The target is the spore cortex-lytic protein from Eubacteriales: MPSQGYLFARVFTSDAMIPVEDATVTVTQISPEGLVELLAVWLTDESGKTDMLMVPTPDLAASQAPSEEQPFASVNITAEHPLYERIIVRDVQVFPNTVSEQELQLIPLNEFPEVWDQTESFDVPPQNL

We start from this antibody Fv, with its heavy chain (HC) and light chain (LC) each numbered sequentially: VH: EVQLVQSGAEVKKPGSSVKVSCKASGGSSRNIEFSWVRQAPGQGLEWMGAIFVVFDLANYAQKFQGRVTITADESTSTAYMELSSLRSEDTAVYYCARNYDNKIYPFYWGQGTLVTVSS VL: NFMLTQPHSVSESPGKTVTISCTRSSGSIANNFVQWYQQRPGSAPTTVIYEDNKRASGVPDRFSGSIDSSSNSASLTISGLKTEDEADYYCQSADLSILVLVFGGGTKLTVL

In silico complex, binder last:
Amino acid sequence: MPSQGYLFARVFTSDAMIPVEDATVTVTQISPEGLVELLAVWLTDESGKTDMLMVPTPDLAASQAPSEEQPFASVNITAEHPLYERIIVRDVQVFPNTVSEQELQLIPLNEFPEVWDQTESFDVPPQNL
Amino acid sequence: EVQLVQSGAEVKKPGSSVKVSCKASGGSSRNIEFSWVRQAPGQGLEWMGAIFVVFDLANYAQKFQGRVTITADESTSTAYMELSSLRSEDTAVYYCARNYDNKIYPFYWGQGTLVTVSS
Amino acid sequence: NFMLTQPHSVSESPGKTVTISCTRSSGSIANNFVQWYQQRPGSAPTTVIYEDNKRASGVPDRFSGSIDSSSNSASLTISGLKTEDEADYYCQSADLSILVLVFGGGTKLTVL
Repeated sequence: MPSQGYLFARVFTSDAMIPVEDATVTVTQISPEGLVELLAVWLTDESGKTDMLMVPTPDLAASQAPSEEQPFASVNITAEHPLYERIIVRDVQVFPNTVSEQELQLIPLNEFPEVWDQTESFDVPPQNL
Repeated sequence: EVQLVQSGAEVKKPGSSVKVSCKASGGSSRNIEFSWVRQAPGQGLEWMGAIFVVFDLANYAQKFQGRVTITADESTSTAYMELSSLRSEDTAVYYCARNYDNKIYPFYWGQGTLVTVSS
Repeated sequence: NFMLTQPHSVSESPGKTVTISCTRSSGSIANNFVQWYQQRPGSAPTTVIYEDNKRASGVPDRFSGSIDSSSNSASLTISGLKTEDEADYYCQSADLSILVLVFGGGTKLTVL
């Protein structure tokens, strides 16, 4: 019997954390066979938040020292919006009995943004299709 | 350190409703989950339900389904529990409790609110 | 839903050790963390053990928690009993697949 944890995302732009409404957020896992398995597809609300996803996780260790290492599940999260570059965050860890928040910063698609330094924030991997 | 402060004691008549508040302050961790737990005189702790504040999602113990409403105001860090159609058996101390860190279990407890239902 | 069953009362002399059991009726005790709360008369509950075996801040290390999967139970052990340990003790766990929390019936600890 697996345990479970919970995952949601918050999508924003710029260092001022301006929320991005109506972004599509997709949660996937890679099966042992290498196939993409879809866990959730959301649209962000006016505060940039998604709904909550319950993620199955490995059981807590019985009758031993669980404090030494806590198991987790790994997921990949993709955020898309017509006005922003797509991002993919891989290997997001979800722990049992825990709520995990993944913050996703989108970069605008403008060809010549008024603030040049915004194009320097590529700390999120390109999409993997 | 997280502190939970509840609204004051109330005396109610049968058939009426009561709404108890619970305000969280202090600490740096997020309000993820508030539980409401009651204790009748001489009895144990009884979970009534919880709200997951981030999602505005409430779930209730089957015994209270239809009579209890749990809500929260994230901007004020306050949870509310409203119990309707009160009976004398609802005389109890009502506690709120909040999660630890980013976990989903009661950890910090309010001081309790005595609700007395009498004619 | 499941139940958590605790003995109604336990008693022991100062300086001795007591163990309070908490047995889960269905589903594995290991699927969800177990908490232990202490409640003195007239007071709100306080957390003494969380996540099976972690002590809350300020709780003496003579308090410990453990899990036994073979009996599907959790235990709270208090060694070196003091009169101030006299209180009611509750275990708590959950079925998080349906977001339901469950408390044990409580155990009155008397220190003779």

Nothing here comes from an experiment; the structures and the effects on binding are all computed predictions.

## Round 1: LC S97E

Let's begin in CDR-L3, where LC S97, which only grazes target Q4, Y6 and M54, becomes glutamate. Relative to the starting design, this mutation is predicted to benefit binding. The longer side chain settles against Q4 and M54, so reach may matter more than charge, though some HC contacts shift too. This variant becomes the parent, the best design so far, on which we build.

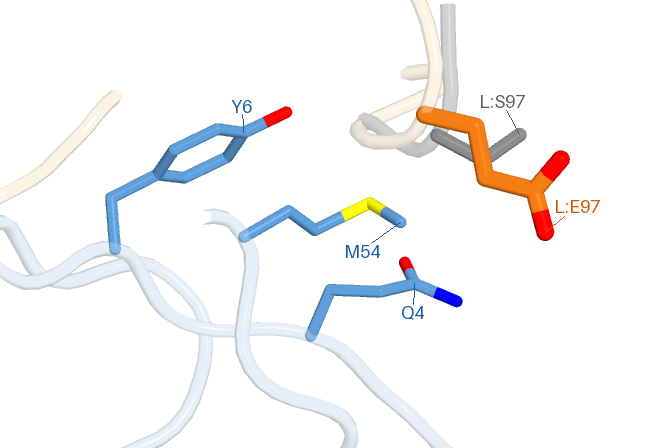
LC S97E beside target Q4, Y6 and M54, with the old side chain gray, the new one orange and target residues blue. Only one of the repeated predictions is pictured each time, with dashes for its possible hydrogen bonds; a bond that most other predictions lack is treated as absent in the text.

## Round 2: LC S97E parent, HC R30H

Over in CDR-H1, HC R30 forms a salt bridge with target E101. Should the binder carry histidine here, its affinity is expected to hold steady. Histidine hardly reaches E101, which suggests that the bridge is worth little, as is common when water competes for the charges. We keep the parent.

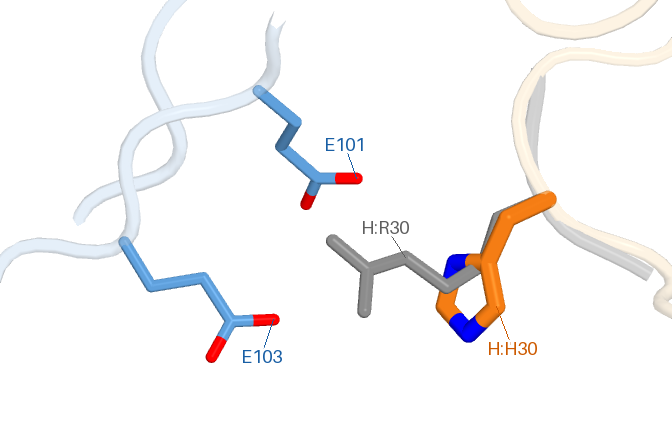
HC R30H beside target E101 and E103.

## Round 3: HC R30Y

Now the same arginine, paired with target E101, gives way to tyrosine. The variant is predicted to bind on par with the parent. The ring rests against E101, so an uncharged contact apparently serves as well as the charged one. Arginine stays.

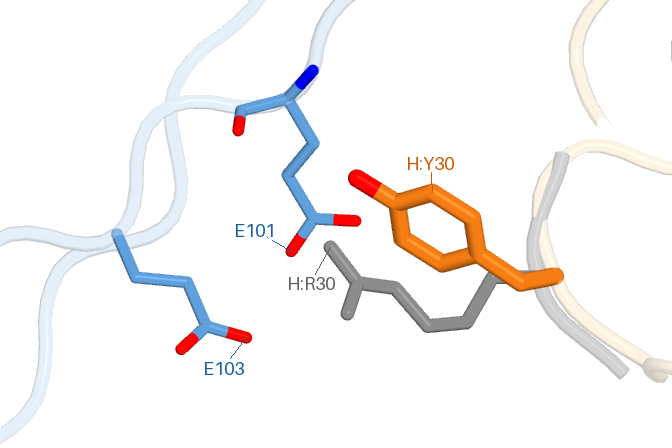
HC R30Y with target E101 and E103.

## Round 4: HC V54W

In CDR-H2, HC V54 leans on target K49, and we replace it with tryptophan. The computed effect is a large gain in binding over the parent. The indole lies against both target F8 and K49, and there is a backbone hydrogen bond with K49. The broad ring probably covers surface that valine cannot. Elsewhere, HC F55 also meets K49, and LC A30 forms a backbone hydrogen bond with target L60. We carry HC V54W forward.

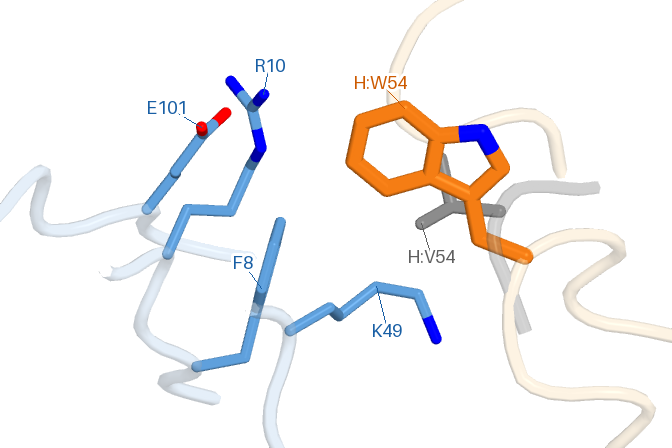
HC V54W among target F8, R10, K49 and E101.

## Round 5: LC F33Y

LC F33, in CDR-L1, sits against target L60 and N97 and has a backbone hydrogen bond with N97. With tyrosine in its place, predicted affinity stays about level. Those contacts survive, a hydrogen bond to target Q70 appears, and HC R30 gains a salt bridge with target E103. Perhaps the new polar contacts only repay the cost of shedding water. The parent stands.

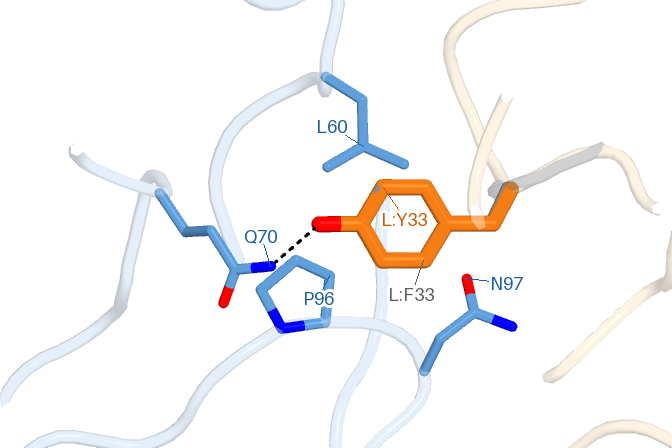
LC F33Y with target L60, Q70, P96 and N97.

## Round 6: LC N32S

Next door, LC N32 just brushes target S3, Q4, L60 and N97. The serine variant is expected to bind more strongly than the parent. Serine itself only skims L60 and N97, so its own contacts don't explain the gain. A smaller residue may let the loops seat better, since LC A30 now meets target D59 and HC K103 rests on target T98. LC N32S joins the parent.

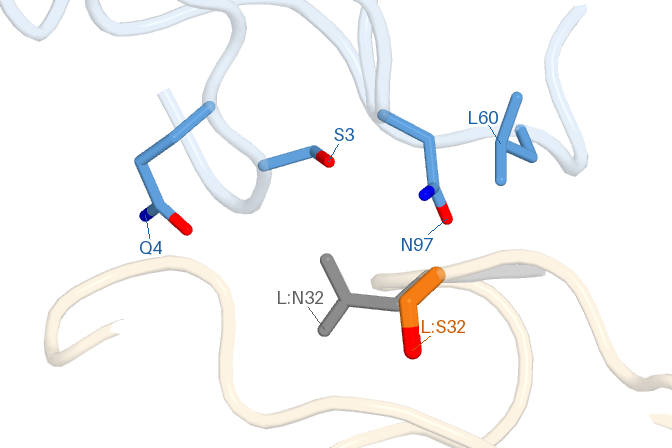
LC N32S near target S3, Q4, L60 and N97.

## Round 7: LC S32Q

We take that serine, with its faint touch on target L60 and N97, and make it glutamine. Relative to the parent, this is predicted to harm binding. Glutamine does form a hydrogen bond to target Q4, but both contacts gained in the previous round go, as does a backbone hydrogen bond between HC I104 and N97. The extra length probably unsettles the fit, and we keep serine.

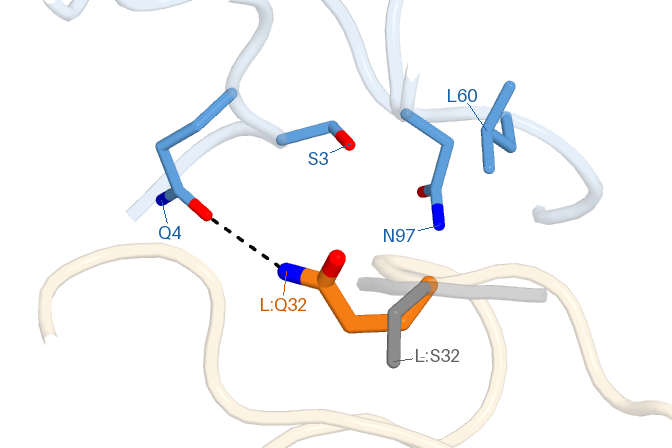
LC S32Q near target S3, Q4, L60 and N97.

## Round 8: LC N31G

LC N31 touches target P2 and makes a backbone hydrogen bond with target S3. Should it become glycine, modelled affinity remains much the same. The P2 contact goes while the hydrogen bond persists, so the backbone seems to do the useful work. The parent is unchanged.

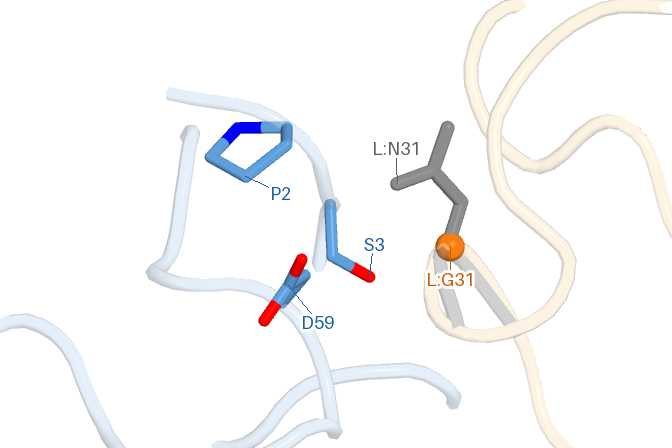
LC N31G beside target P2, S3 and D59.

## Round 9: HC F55L

Back in CDR-H2, HC F55 nestles against target F8, D51 and M52. The leucine variant is predicted to bind far more weakly than the parent. Leucine still reaches F8 and M52 but loses D51, and HC K103 slips off target T98. Being hydrophobic is apparently not enough here, and the site seems to suit a flat ring. We keep phenylalanine.

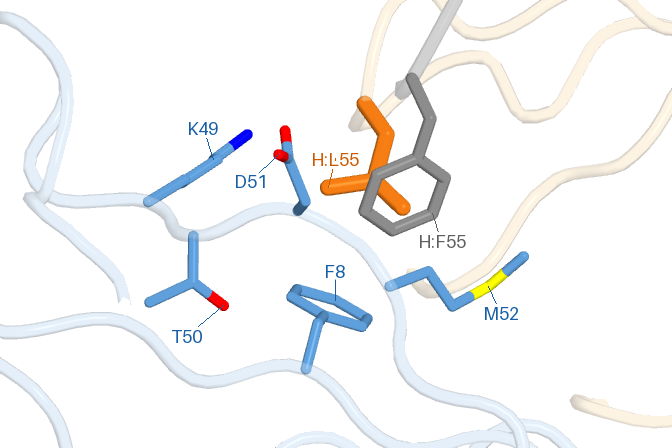
HC F55L among target F8, K49, T50, D51 and M52.

## Round 10: LC F33N

What about LC F33, the ring against target L60 and N97? Changing it to asparagine is computed to be neutral for binding. Asparagine gives up L60 but keeps the N97 contact and backbone hydrogen bond, while HC K103 gains a hydrogen bond to target T98. Phenylalanine, tyrosine and asparagine all share that hold on N97, which may be what counts. We stay with the parent.

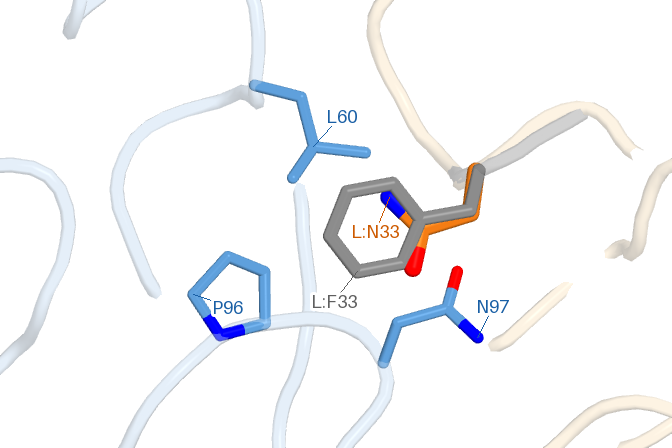
LC F33N with target L60, P96 and N97.

## Round 11: LC L99D

In CDR-L3, LC L99 lies against target Y6. If the binder carries aspartate instead, its affinity is expected to fall sharply. Aspartate still touches Y6 and even hydrogen bonds to it, although LC E97 loses target M54. That bond probably cannot make up for putting a charge where a nonpolar group sat. Leucine stays.

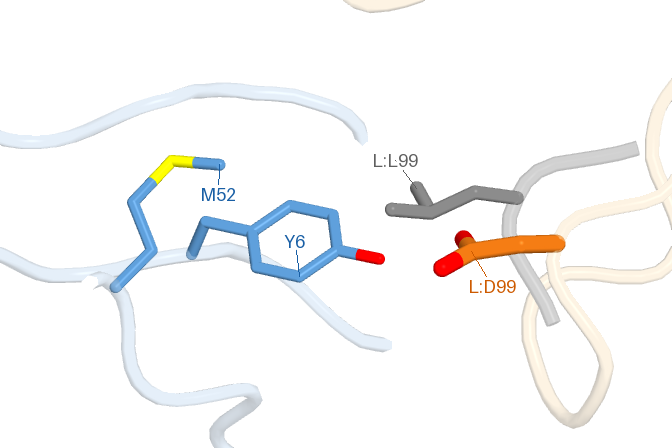
LC L99D beside target Y6 and M52.

## Round 12: LC L99S

Now the same leucine on target Y6 becomes serine. This variant is predicted to show much weaker binding than the parent. Serine scarcely reaches Y6, and HC I104 loses part of its grip along target N97, T98 and V99. Serine has no charge, so the likeliest common cause of both results is the loss of leucine's nonpolar bulk. Again we keep leucine.

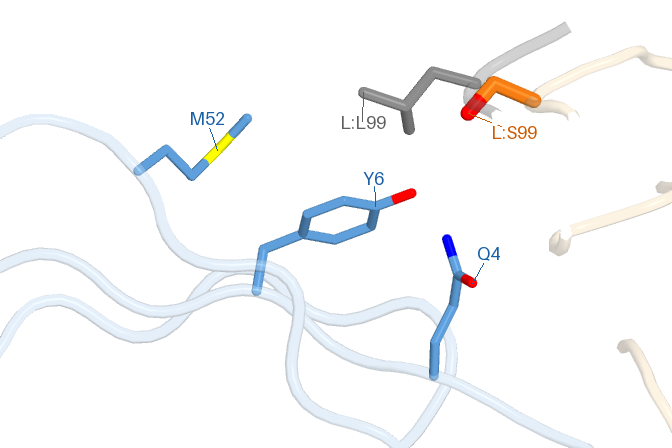
LC L99S beside target Q4, Y6 and M52.

## Round 13: LC E97I

In the parent, LC E97 contacts target M54 and has a backbone hydrogen bond with target Q4. A mutation to isoleucine is predicted to be neutral for binding. Isoleucine rests on Q4 and M54, with a backbone hydrogen bond to target Y6. That supports our reading that filling this space matters more than charge. Glutamate remains.

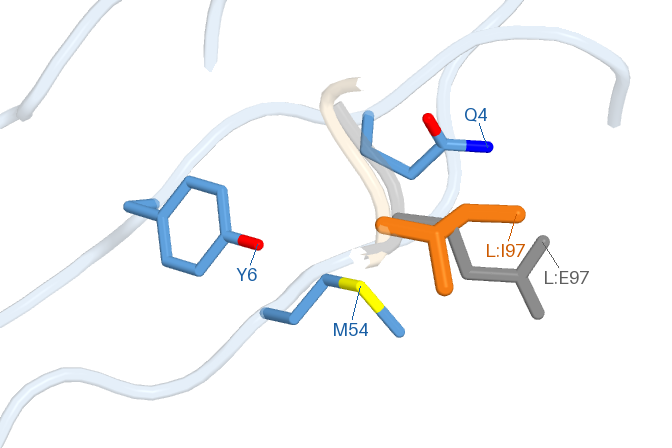
LC E97I with target Q4, Y6 and M54.

## Round 14: HC K103N

We move to CDR-H3, where HC K103 lies along target T98. Should asparagine take its place, computed affinity drops steeply. The shorter residue makes only glancing contact with target N97 and T98. Its neighbour HC I104 loses contacts from N97 through V99, even as HC Y105 picks up N97. Lysine's long chain may help hold the loop in position, and we retain it.

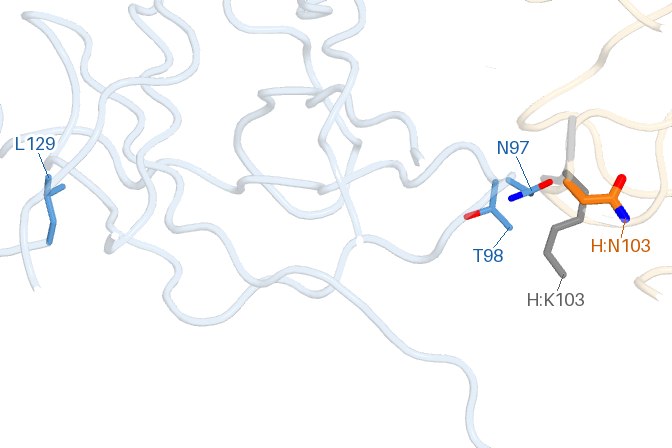
HC K103N near target N97, T98 and L129.

## Round 15: HC F52L

HC F52, in CDR-H2, presses on target M52. The leucine variant is expected to bind more weakly than the parent. Leucine still meets M52, but HC I104 comes away from target N97 and T98. The effect may therefore be indirect, with the ring helping to support CDR-H3. Phenylalanine stays.

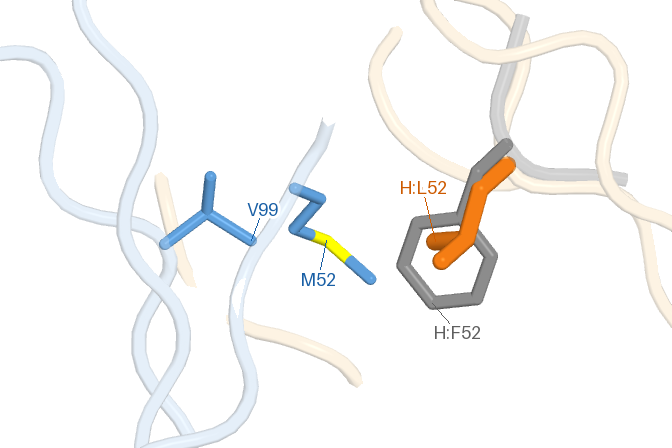
HC F52L beside target M52 and V99.

## Round 16: HC I104P

HC I104 itself touches target Y6, N97, T98 and V99, and pairs backbone to backbone with N97. Proline here is predicted to be detrimental relative to the parent. Of those contacts only V99 remains, and LC N31 and LC E97 lose contacts too. Proline has no amide hydrogen and restricts the backbone, which plausibly breaks the pairing. We keep isoleucine.

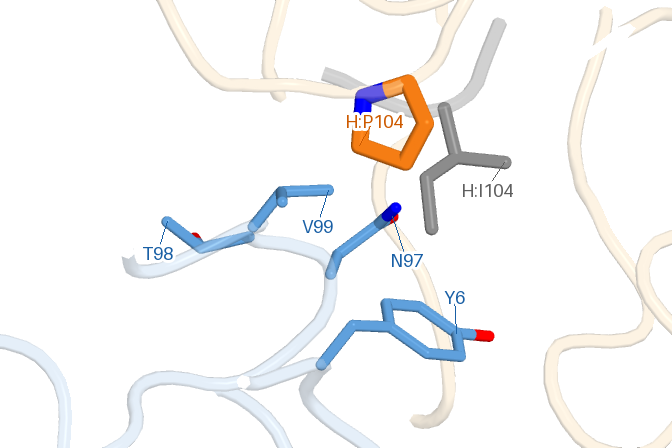
HC I104P among target Y6, N97, T98 and V99.

## Round 17: LC L96W

LC L96, in CDR-L3, fits against target Q4 and N97, with a backbone hydrogen bond to target Y6. Should it become tryptophan, affinity is predicted to fall a long way. The variant cannot be placed reliably on the target, so we have no new contacts to read. The indole may simply be too large, but that is a guess. Leucine stays.

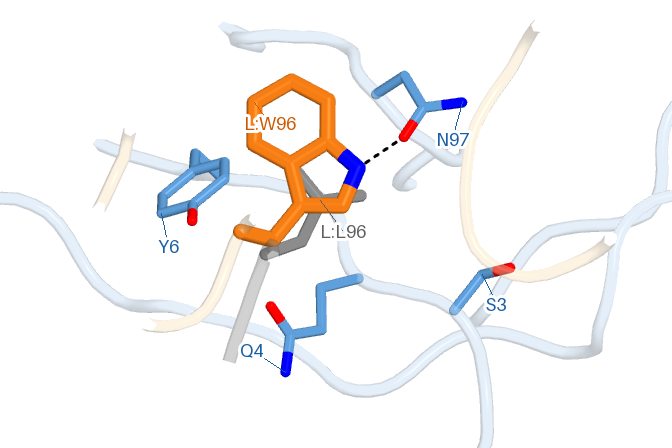
LC L96W with target S3, Q4, Y6 and N97.

## What the predictions favor

The best design carries LC S97E, HC V54W and LC N32S, and is predicted to bind far better than the start: VH: EVQLVQSGAEVKKPGSSVKVSCKASGGSSRNIEFSWVRQAPGQGLEWMGAIFVWFDLANYAQKFQGRVTITADESTSTAYMELSSLRSEDTAVYYCARNYDNKIYPFYWGQGTLVTVSS VL: NFMLTQPHSVSESPGKTVTISCTRSSGSIANSFVQWYQQRPGSAPTTVIYEDNKRASGVPDRFSGSIDSSSNSASLTISGLKTEDEADYYCQSADLEILVLVFGGGTKLTVL

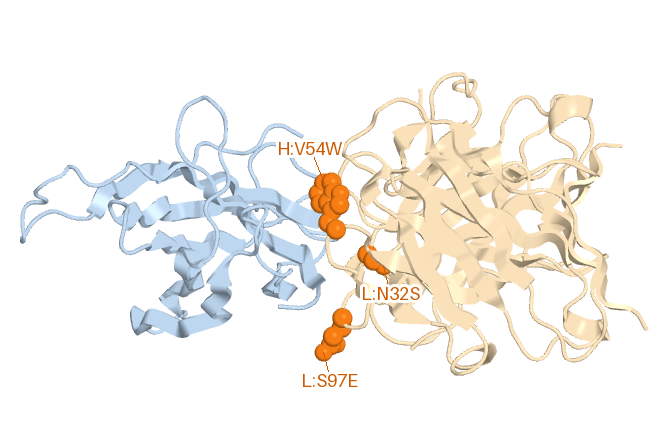
The whole final complex, with the target pale blue, the binder pale orange and the side chains that differ from the start as orange spheres.

So what does this target want? Around target F8, K49, D51 and M52, the predictions favor aromatic rings in CDR-H2: tryptophan at HC 54 and phenylalanine at HC 52 and 55. Along target N97 to V99, they favor a CDR-H3 that pairs its backbone through HC N102 and I104, with lysine at HC 103.

On the light chain, they favor leucine at LC 99 against target Y6, leucine at LC 96, and a small residue at LC 32. LC 97 does best with enough side chain to reach target Q4 and M54, charged or not. HC 30, LC 31 and LC 33 tolerate the substitutions tried.

The predictions argue against trading the CDR-H2 rings for aliphatic residues, and against asparagine at HC 103, proline at HC 104, small polar residues at LC 99, glutamine at LC 32 and tryptophan at LC 96. Above all, they favor a close fit that preserves neighbouring contacts over the mere addition of a hydrogen bond.